# A nanobody against thioredoxin

The target is thioredoxin from a gill symbiont of the mussel Bathymodiolus thermophilus. The site spans helices, strands and loops, mixing polar and hydrophobic side chains.

Target sequence: MAVLELNKSNFDDTIQKNDIVVLDFWAPWCGPCKQFAPTYDAVSEKISDVVFAKINTEDEQELGAQFQIRSIPTLMIFREQIAIFSQPGALSGADLEAVIKKAQELDMDKVREEIAKNQKDG

Starting nanobody: DVQLVESGGGLVQAGGSLRVSCAASGRTDGTYAMGWFRQAPGKEREFVAAIFLLSDSTYYADSVKGRFTISRDSAKNTVYLQMNSLKPEDTAVYYCAAISYGVDLNYQREESYAYWGQGTQVTVSS

The predicted pose of the binder on its target:
């Protein structure tokens, strides 16, 4: 599946309508981001049923700020509209594949229970 | 934190229209989405509509699609729910709620919404 370019106009629809979305926050001036791009693209071609997306933080400064992106590249993974992975830095292809497989195997009922428990305070 | 105050509820005849408003104040800069929920007497609270603040994309429960419109005025930090072709089964307390950017962004789940208003009563008579 081709890597989707996300922006403020399609971000919400993409998150809301897909089970798993992988996000690469990057910028054209970022050397490490450009070095990572071929790895990201290769993994995206290996894994179906997962949306791979990228966000150019120069064009989408508000999205970057809202997710508190302080360094690039940063990878995030949403499963069922829940951010289950957020890490600064690139990953090897093998590590990215492994994290995505773990995301596919998560018990999302348990994840939602943990989030609800941490949010409730009375 | 975000404070939400609903207004505009009231009594309206079936087939009529009503607009409710939700004014947001406080630290609103981290808000991902705002939505409306409703709770009829003796029933569970249910999702009605949501709007995403960066995109202005809107989503509706099937029971209100085509009759209700959610919109916002970003200058006033206010979200509106225009309710047309009202039916007695639309009678409920209507709650405004907000999702912050963060971990859970599912607009349909009550648990995703960190902030809630006190609600405004809408009563539709036959």
């Amino acid at each position: 599946m081709a890597v989707l370019e996300l922006n403020k106009s399609n971000f919400d629809d993409t998150i809301q309508k897909n089970d798993i979305v992988v996000l690469d926050f990057w910028a054209p001036w970022c050397g490490p981001c450009k070095q990572f791009a071929p790895t990201y693209d290769a993994v995206s071609e290996k894994i179906s049923d997962v949306v791979f997306a990228k966000i150019n933080t120069e064009d989408e400064q508000e999205l970057g700020a809202q997710f508190q992106i302080r360094s690039i590249p940063t990878l995030m993974i949403f499963r069922e509209q829940i951010a289950i992975f957020s890490q600064p830095g690139a990953l090897s292809g093998a590590d990215l594949e492994a994290v995505i497989k773990k995301a596919q195997e998560l018990d999302m009922d348990k994840v939602r229970e943990e989030i609800a428990k941490n949010q409730k305070d009375g | 934190d975000v404070q939400l105050v609903e207004s505009g509820g009231g009594l309206v005849q079936a087939g009529g229209s009503l607009r409710v408003s939700c004014a947001a104040s406080g630290r609103t800069d981290g808000t991902y989405a705002m939505g409306w929920f409703r709770q009829a007497p003796g029933k569970e609270r249910e999702f009605v509509a949501a709007i995403f603040l960066l995109s202005d994309s809107t989503y509706y429960a099937d029971s209100v699609k085509g009759r209700f419109t959610i919109s916002r005025d970003s200058a006033k930090n206010t979200v509106y729910l225009q309710m047309n072709s009202l039916k007695p089964e639309d009678t409920a307390v209507y709650y405004c709620a907000a999702i912050s950017y963060g971990v859970d962004l599912n607009y349909q789940r009550e648990e995703s919404y960190a902030y809630w208003g006190q609600g405004t009563q809408v009563t539709v008579s036959s």

Structures and binding changes alike are a model's predictions for each variant, not measurements. Numbering is sequential along each chain. Each variant is made from the best design so far, the reference, and its mutations are dropped unless it becomes the new reference.

## CDR1 and CDR2

G30N with L54Q makes predicted binding much stronger, and this variant becomes the reference. Binder position 30 only grazes target Gln66 before and after. Binder Leu54 lies against target Lys8, Glu62 and Leu63, whereas Gln54 keeps only Lys8, and CDR3 loses some packing too. These contacts do not explain the gain.

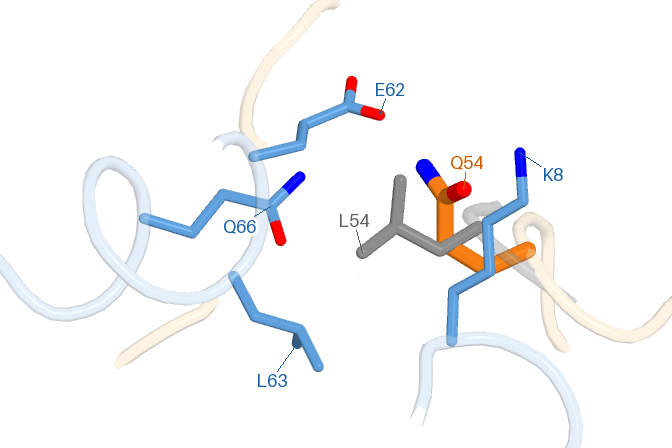
L54Q near target Lys8, Glu62 and Leu63, with the old side chain gray, the new orange and target residues blue. Each close-up shows one of several predicted models, with close polar atoms joined by dashes; the description keeps to bonds found in a majority of the models.

## Side chains facing the helices

As a result of Y101H and Y107T, predicted affinity decreases sharply. In the reference's CDR3, Tyr101 rests on target Gln66 and Phe67, and Tyr107 on target Gln16. The smaller replacements may cover these residues poorly, but the model cannot place the variant reliably.

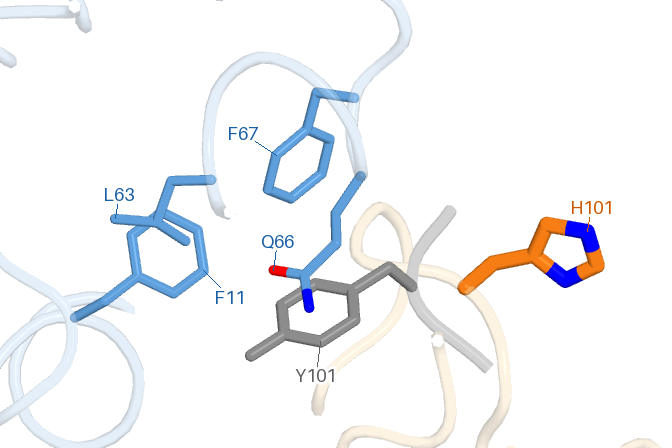
Y101H, overlaid on the reference pose, near target Gln66 and Phe67.

S55M with Y107F yields a binder expected to grip the target far less firmly. Ser55 in CDR2 touches target Ser9 and hydrogen-bonds to target Asp12, a bond methionine cannot replace. Both mutations remove a hydroxyl, and without a dependable structure either could be responsible.

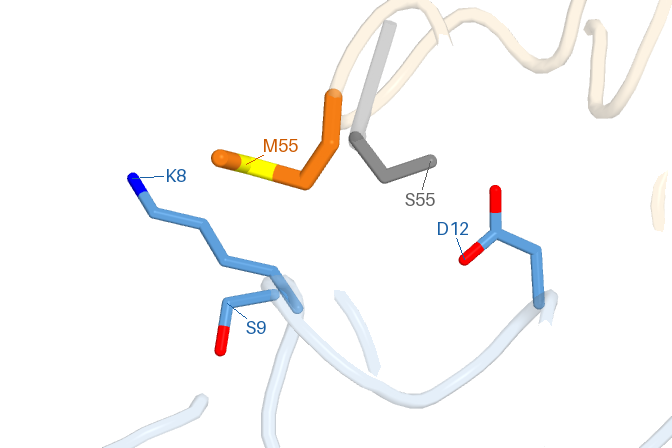
S55M beside target Lys8, Ser9 and Asp12.

The model says F52L with Y101L greatly weakens the interface. Phe52 in CDR2 lies across target Asp12 and Gln16, and binder Tyr101 across target Gln66 and Phe67. Leucine keeps hydrophobicity but lacks a flat ring, so shape may matter, although the new contacts are uncertain.

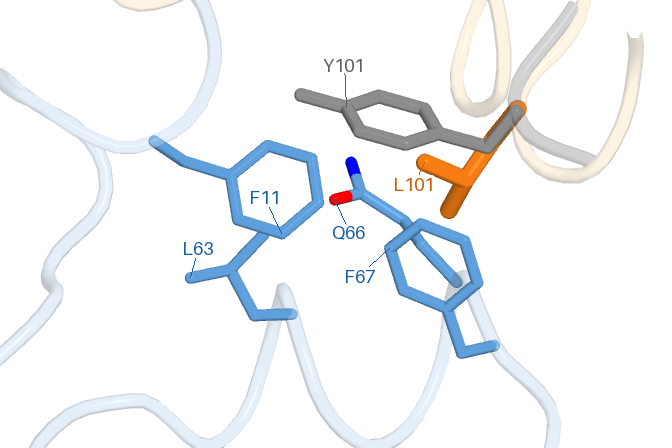
Y101L, overlaid on the reference pose, near target Gln66 and Phe67.

Predicted affinity following Q54L and Y101R turns out higher, and both carry forward. The restored Leu54 regains target Glu62 and Leu63. Binder Arg101 keeps target Gln66 but leaves Phe67. Meanwhile Tyr32 in CDR1 trades target Phe11 and Gln16 for packing against Gln66 and Phe67 and a hydrogen bond to Asp12. Position 101 can therefore do without a ring, though either mutation may supply the gain.

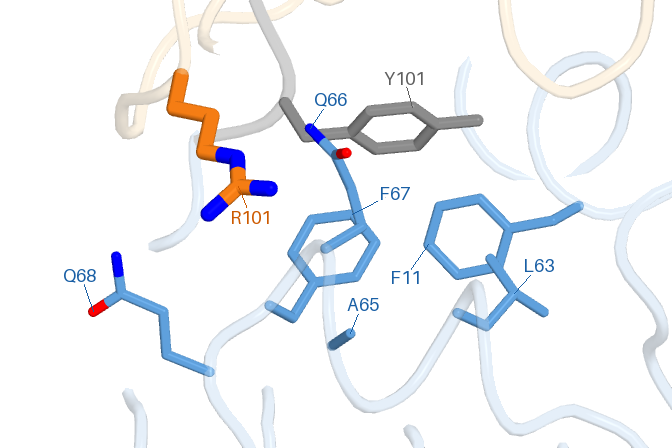
Y101R near target Leu63, Gln66 and Phe67.

## CDR3 at the target's phenylalanines

Next, D104N with L105S versus the reference: the variant is predicted to bind far more weakly. Binder Asp104 leans on target Ile82, which Asn104 only brushes. Binder Ser105 keeps the backbone hydrogen bonds to target Gln16 and Gln81, even adding a bond to Gln81, but loses leucine's contact with target Phe67 and Phe78. Binder Arg101 and Val103 also lose packing. One extra hydrogen bond probably cannot repay the lost hydrophobic burial.

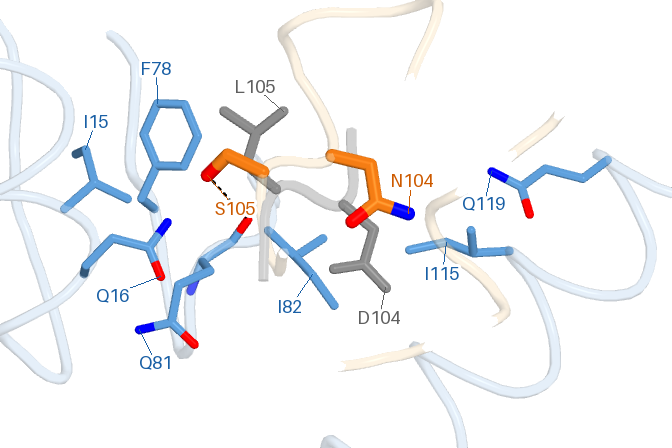
D104N and L105S among target Gln16, Phe78, Gln81 and Ile82.

D29K with L105Y makes modelled binding stronger, giving a new reference. Binder position 29 has no stable target contact in either form. Tyr105 preserves leucine's backbone bonds and its contact with target Phe67 and Phe78, while binder Ser55 gains packing against target Asp12. A ring plausibly suits the two phenylalanines, but the charge reversal at position 29 could also contribute.

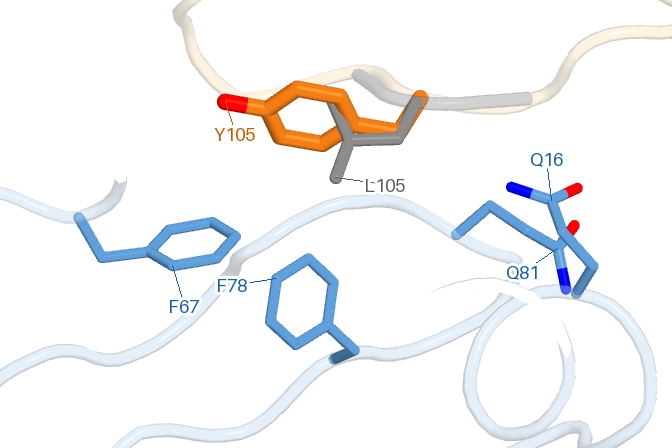
L105Y beside target Gln16, Phe67, Phe78 and Gln81.

## Polar contacts across CDR2 and CDR3

As a result of F52S and D104L, computed affinity decreases steeply. Serine removes the ring covering target Asp12 and Gln16, and leucine removes a charge beside target Ile82. Either loss may matter, since no trustworthy arrangement emerges.

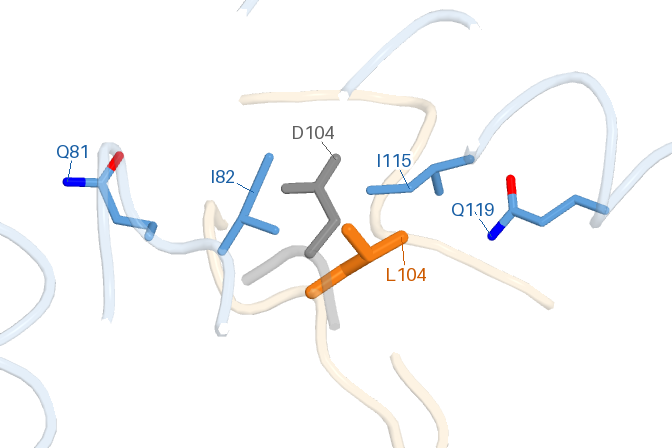
D104L near target Gln81, Ile82 and Ile115.

L54P with S55N yields a binder predicted to hold the target much less firmly. In the reference, these neighbors cover target Lys8, Ser9, Asp12, Glu62 and Leu63. Proline may distort the loop and asparagine may be too large for serine's place, but the variant's position is unresolved.

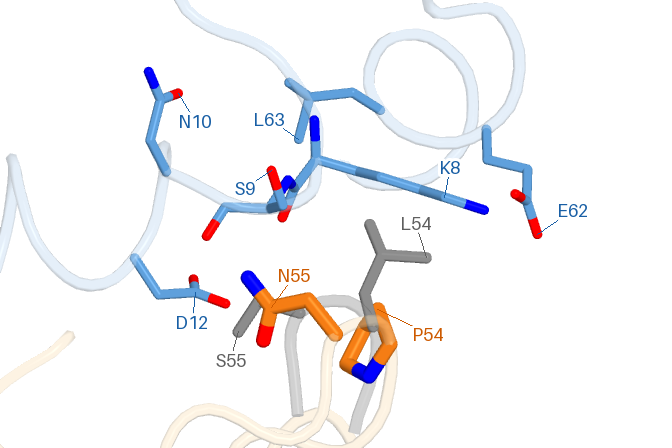
L54P and S55N, overlaid on the reference pose, near target Lys8, Asp12 and Leu63.

The model says S57A with R109Q weakens the interface severely. Binder Ser57 skims target Ser9, Asp12 and Asp13, while Ala57 makes no lasting contact. Binder Arg109 lies against target Arg112 despite their like charges, and Gln109 hardly reaches it. Binder Tyr32 and Ser55 lose packing too, though Asp104 gains target Ile115. The lost contacts seem to outweigh any relief from repulsion.

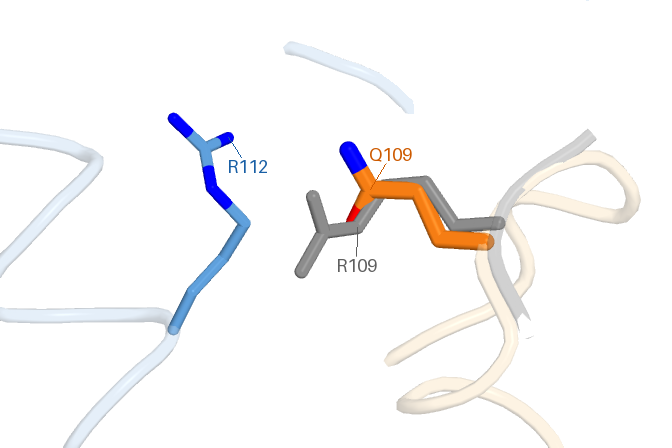
R109Q beside target Arg112.

Expected affinity following Y105P and N106S turns out far lower. Binder Tyr105 and Asn106 both hydrogen-bond to target Gln81. Proline lacks a backbone NH, as well as an aromatic ring for target Phe67 and Phe78, and serine is shorter than asparagine. These are possible causes only, as the model finds no convincing fit.

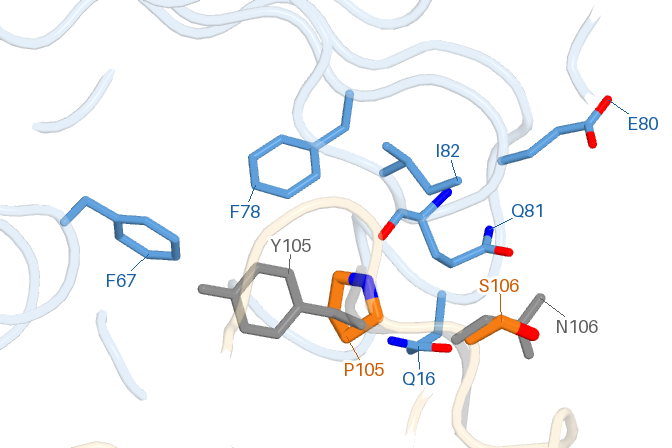
Y105P and N106S, overlaid on the reference pose, near target Phe67, Phe78 and Gln81.

Now F52L with N106S versus the reference: the variant binds much more weakly in the model. Binder Leu52 still meets target Asp12 and Gln16, while position 106 exchanges its bond to target Gln81 for one to the backbone of target Glu80. Binder Tyr32, Ser55 and Tyr59 each lose a contact, suggesting that modest substitutions can loosen the wider interface.

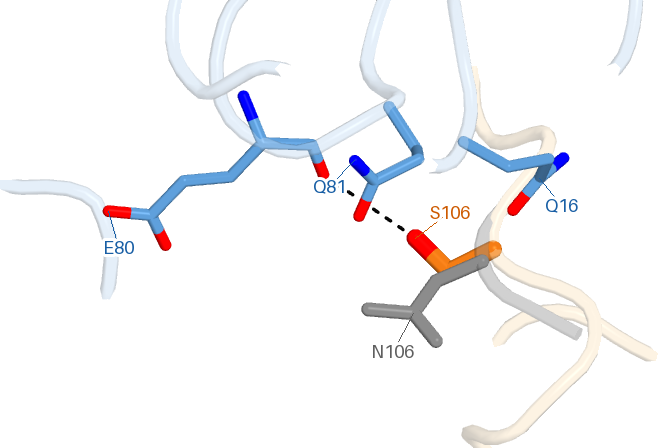
N106S near target Gln16, Glu80 and Gln81.

## Around target Gln16 and the strand edge

D104F with Y107L makes predicted binding much weaker. Binder Asp104 contacts target Ile82, and binder Tyr107 target Gln16. Added bulk at one position or the missing ring at the other may be at fault, but the modelled complex is too uncertain to tell.

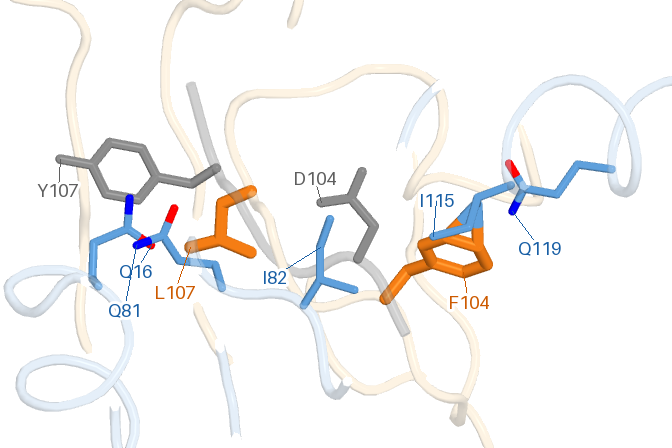
D104F and Y107L near target Gln16, Ile82 and Ile115.

As a result of Y59S and Y107Q, modelled affinity decreases greatly. Binder Tyr59 makes two hydrogen bonds to target Asp13 and touches target Gln16, and Ser59 keeps none of this. Binder Gln107 still meets target Gln16. Binder Ser55 loses packing, and Leu54 swaps target Lys8 for Gln66. The shorter reach at position 59 probably contributes.

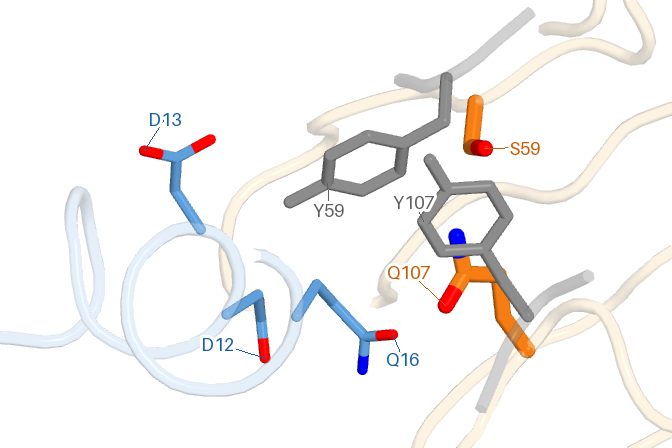
Y59S and Y107Q beside target Asp12, Asp13 and Gln16.

The model says F52R with V103S weakens the interface. Binder Arg52 keeps target Asp12 but leaves Gln16 and bonds to Gln66. Binder Ser103 retains the backbone bond to target Ala83 but loses valine's contact with target Ile115. The nanobody shifts, and new packing by its Ser57 and Tyr105 apparently fails to offset these losses and others at Tyr32 and Ser55.

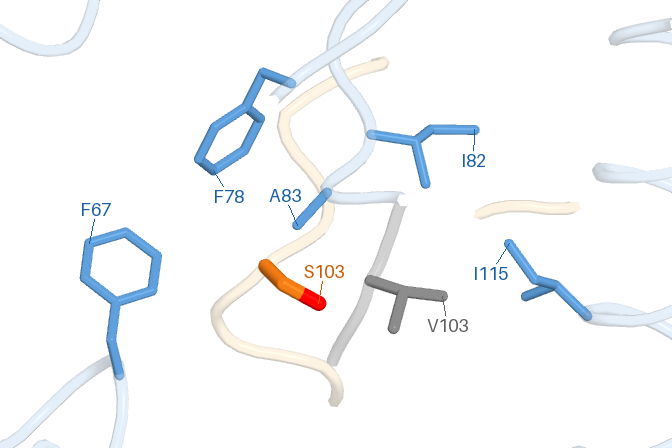
V103S near target Ile82, Ala83 and Ile115.

## The whole interface

The best design carries D29K, G30N, Y101R and L105Y, and is predicted to bind far better than the start.

Final sequence: DVQLVESGGGLVQAGGSLRVSCAASGRTKNTYAMGWFRQAPGKEREFVAAIFLLSDSTYYADSVKGRFTISRDSAKNTVYLQMNSLKPEDTAVYYCAAISRGVDYNYQREESYAYWGQGTQVTVSS

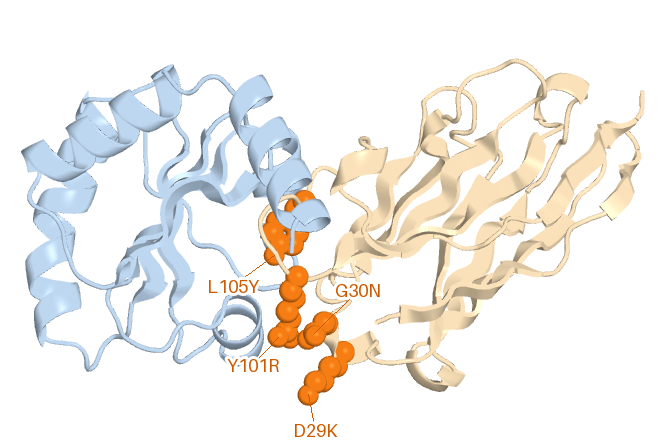
The final complex, target pale blue and binder pale orange, with side chains that differ from the start as orange spheres.

Every variant pairs two mutations, so preferences at single positions are inferences. In CDR3, the predictions favor a large hydrophobic or aromatic residue at 105 against target Phe67 and Phe78, with backbone bonds from binder positions 103 and 105 to target Ala83, Gln81 and Gln16. They accept arginine at 101 and favor keeping binder Val103, Asp104, Asn106, Tyr107 and Arg109.

Around target Asp12, Asp13 and Gln16, they favor hydroxyl donors at binder Tyr32, Ser55 and Tyr59 and a ring at 52, with Leu54 reaching target Leu63. They disfavor proline in the contact loops, larger residues at 55 or 104, and shrinking the packing side chains to serine.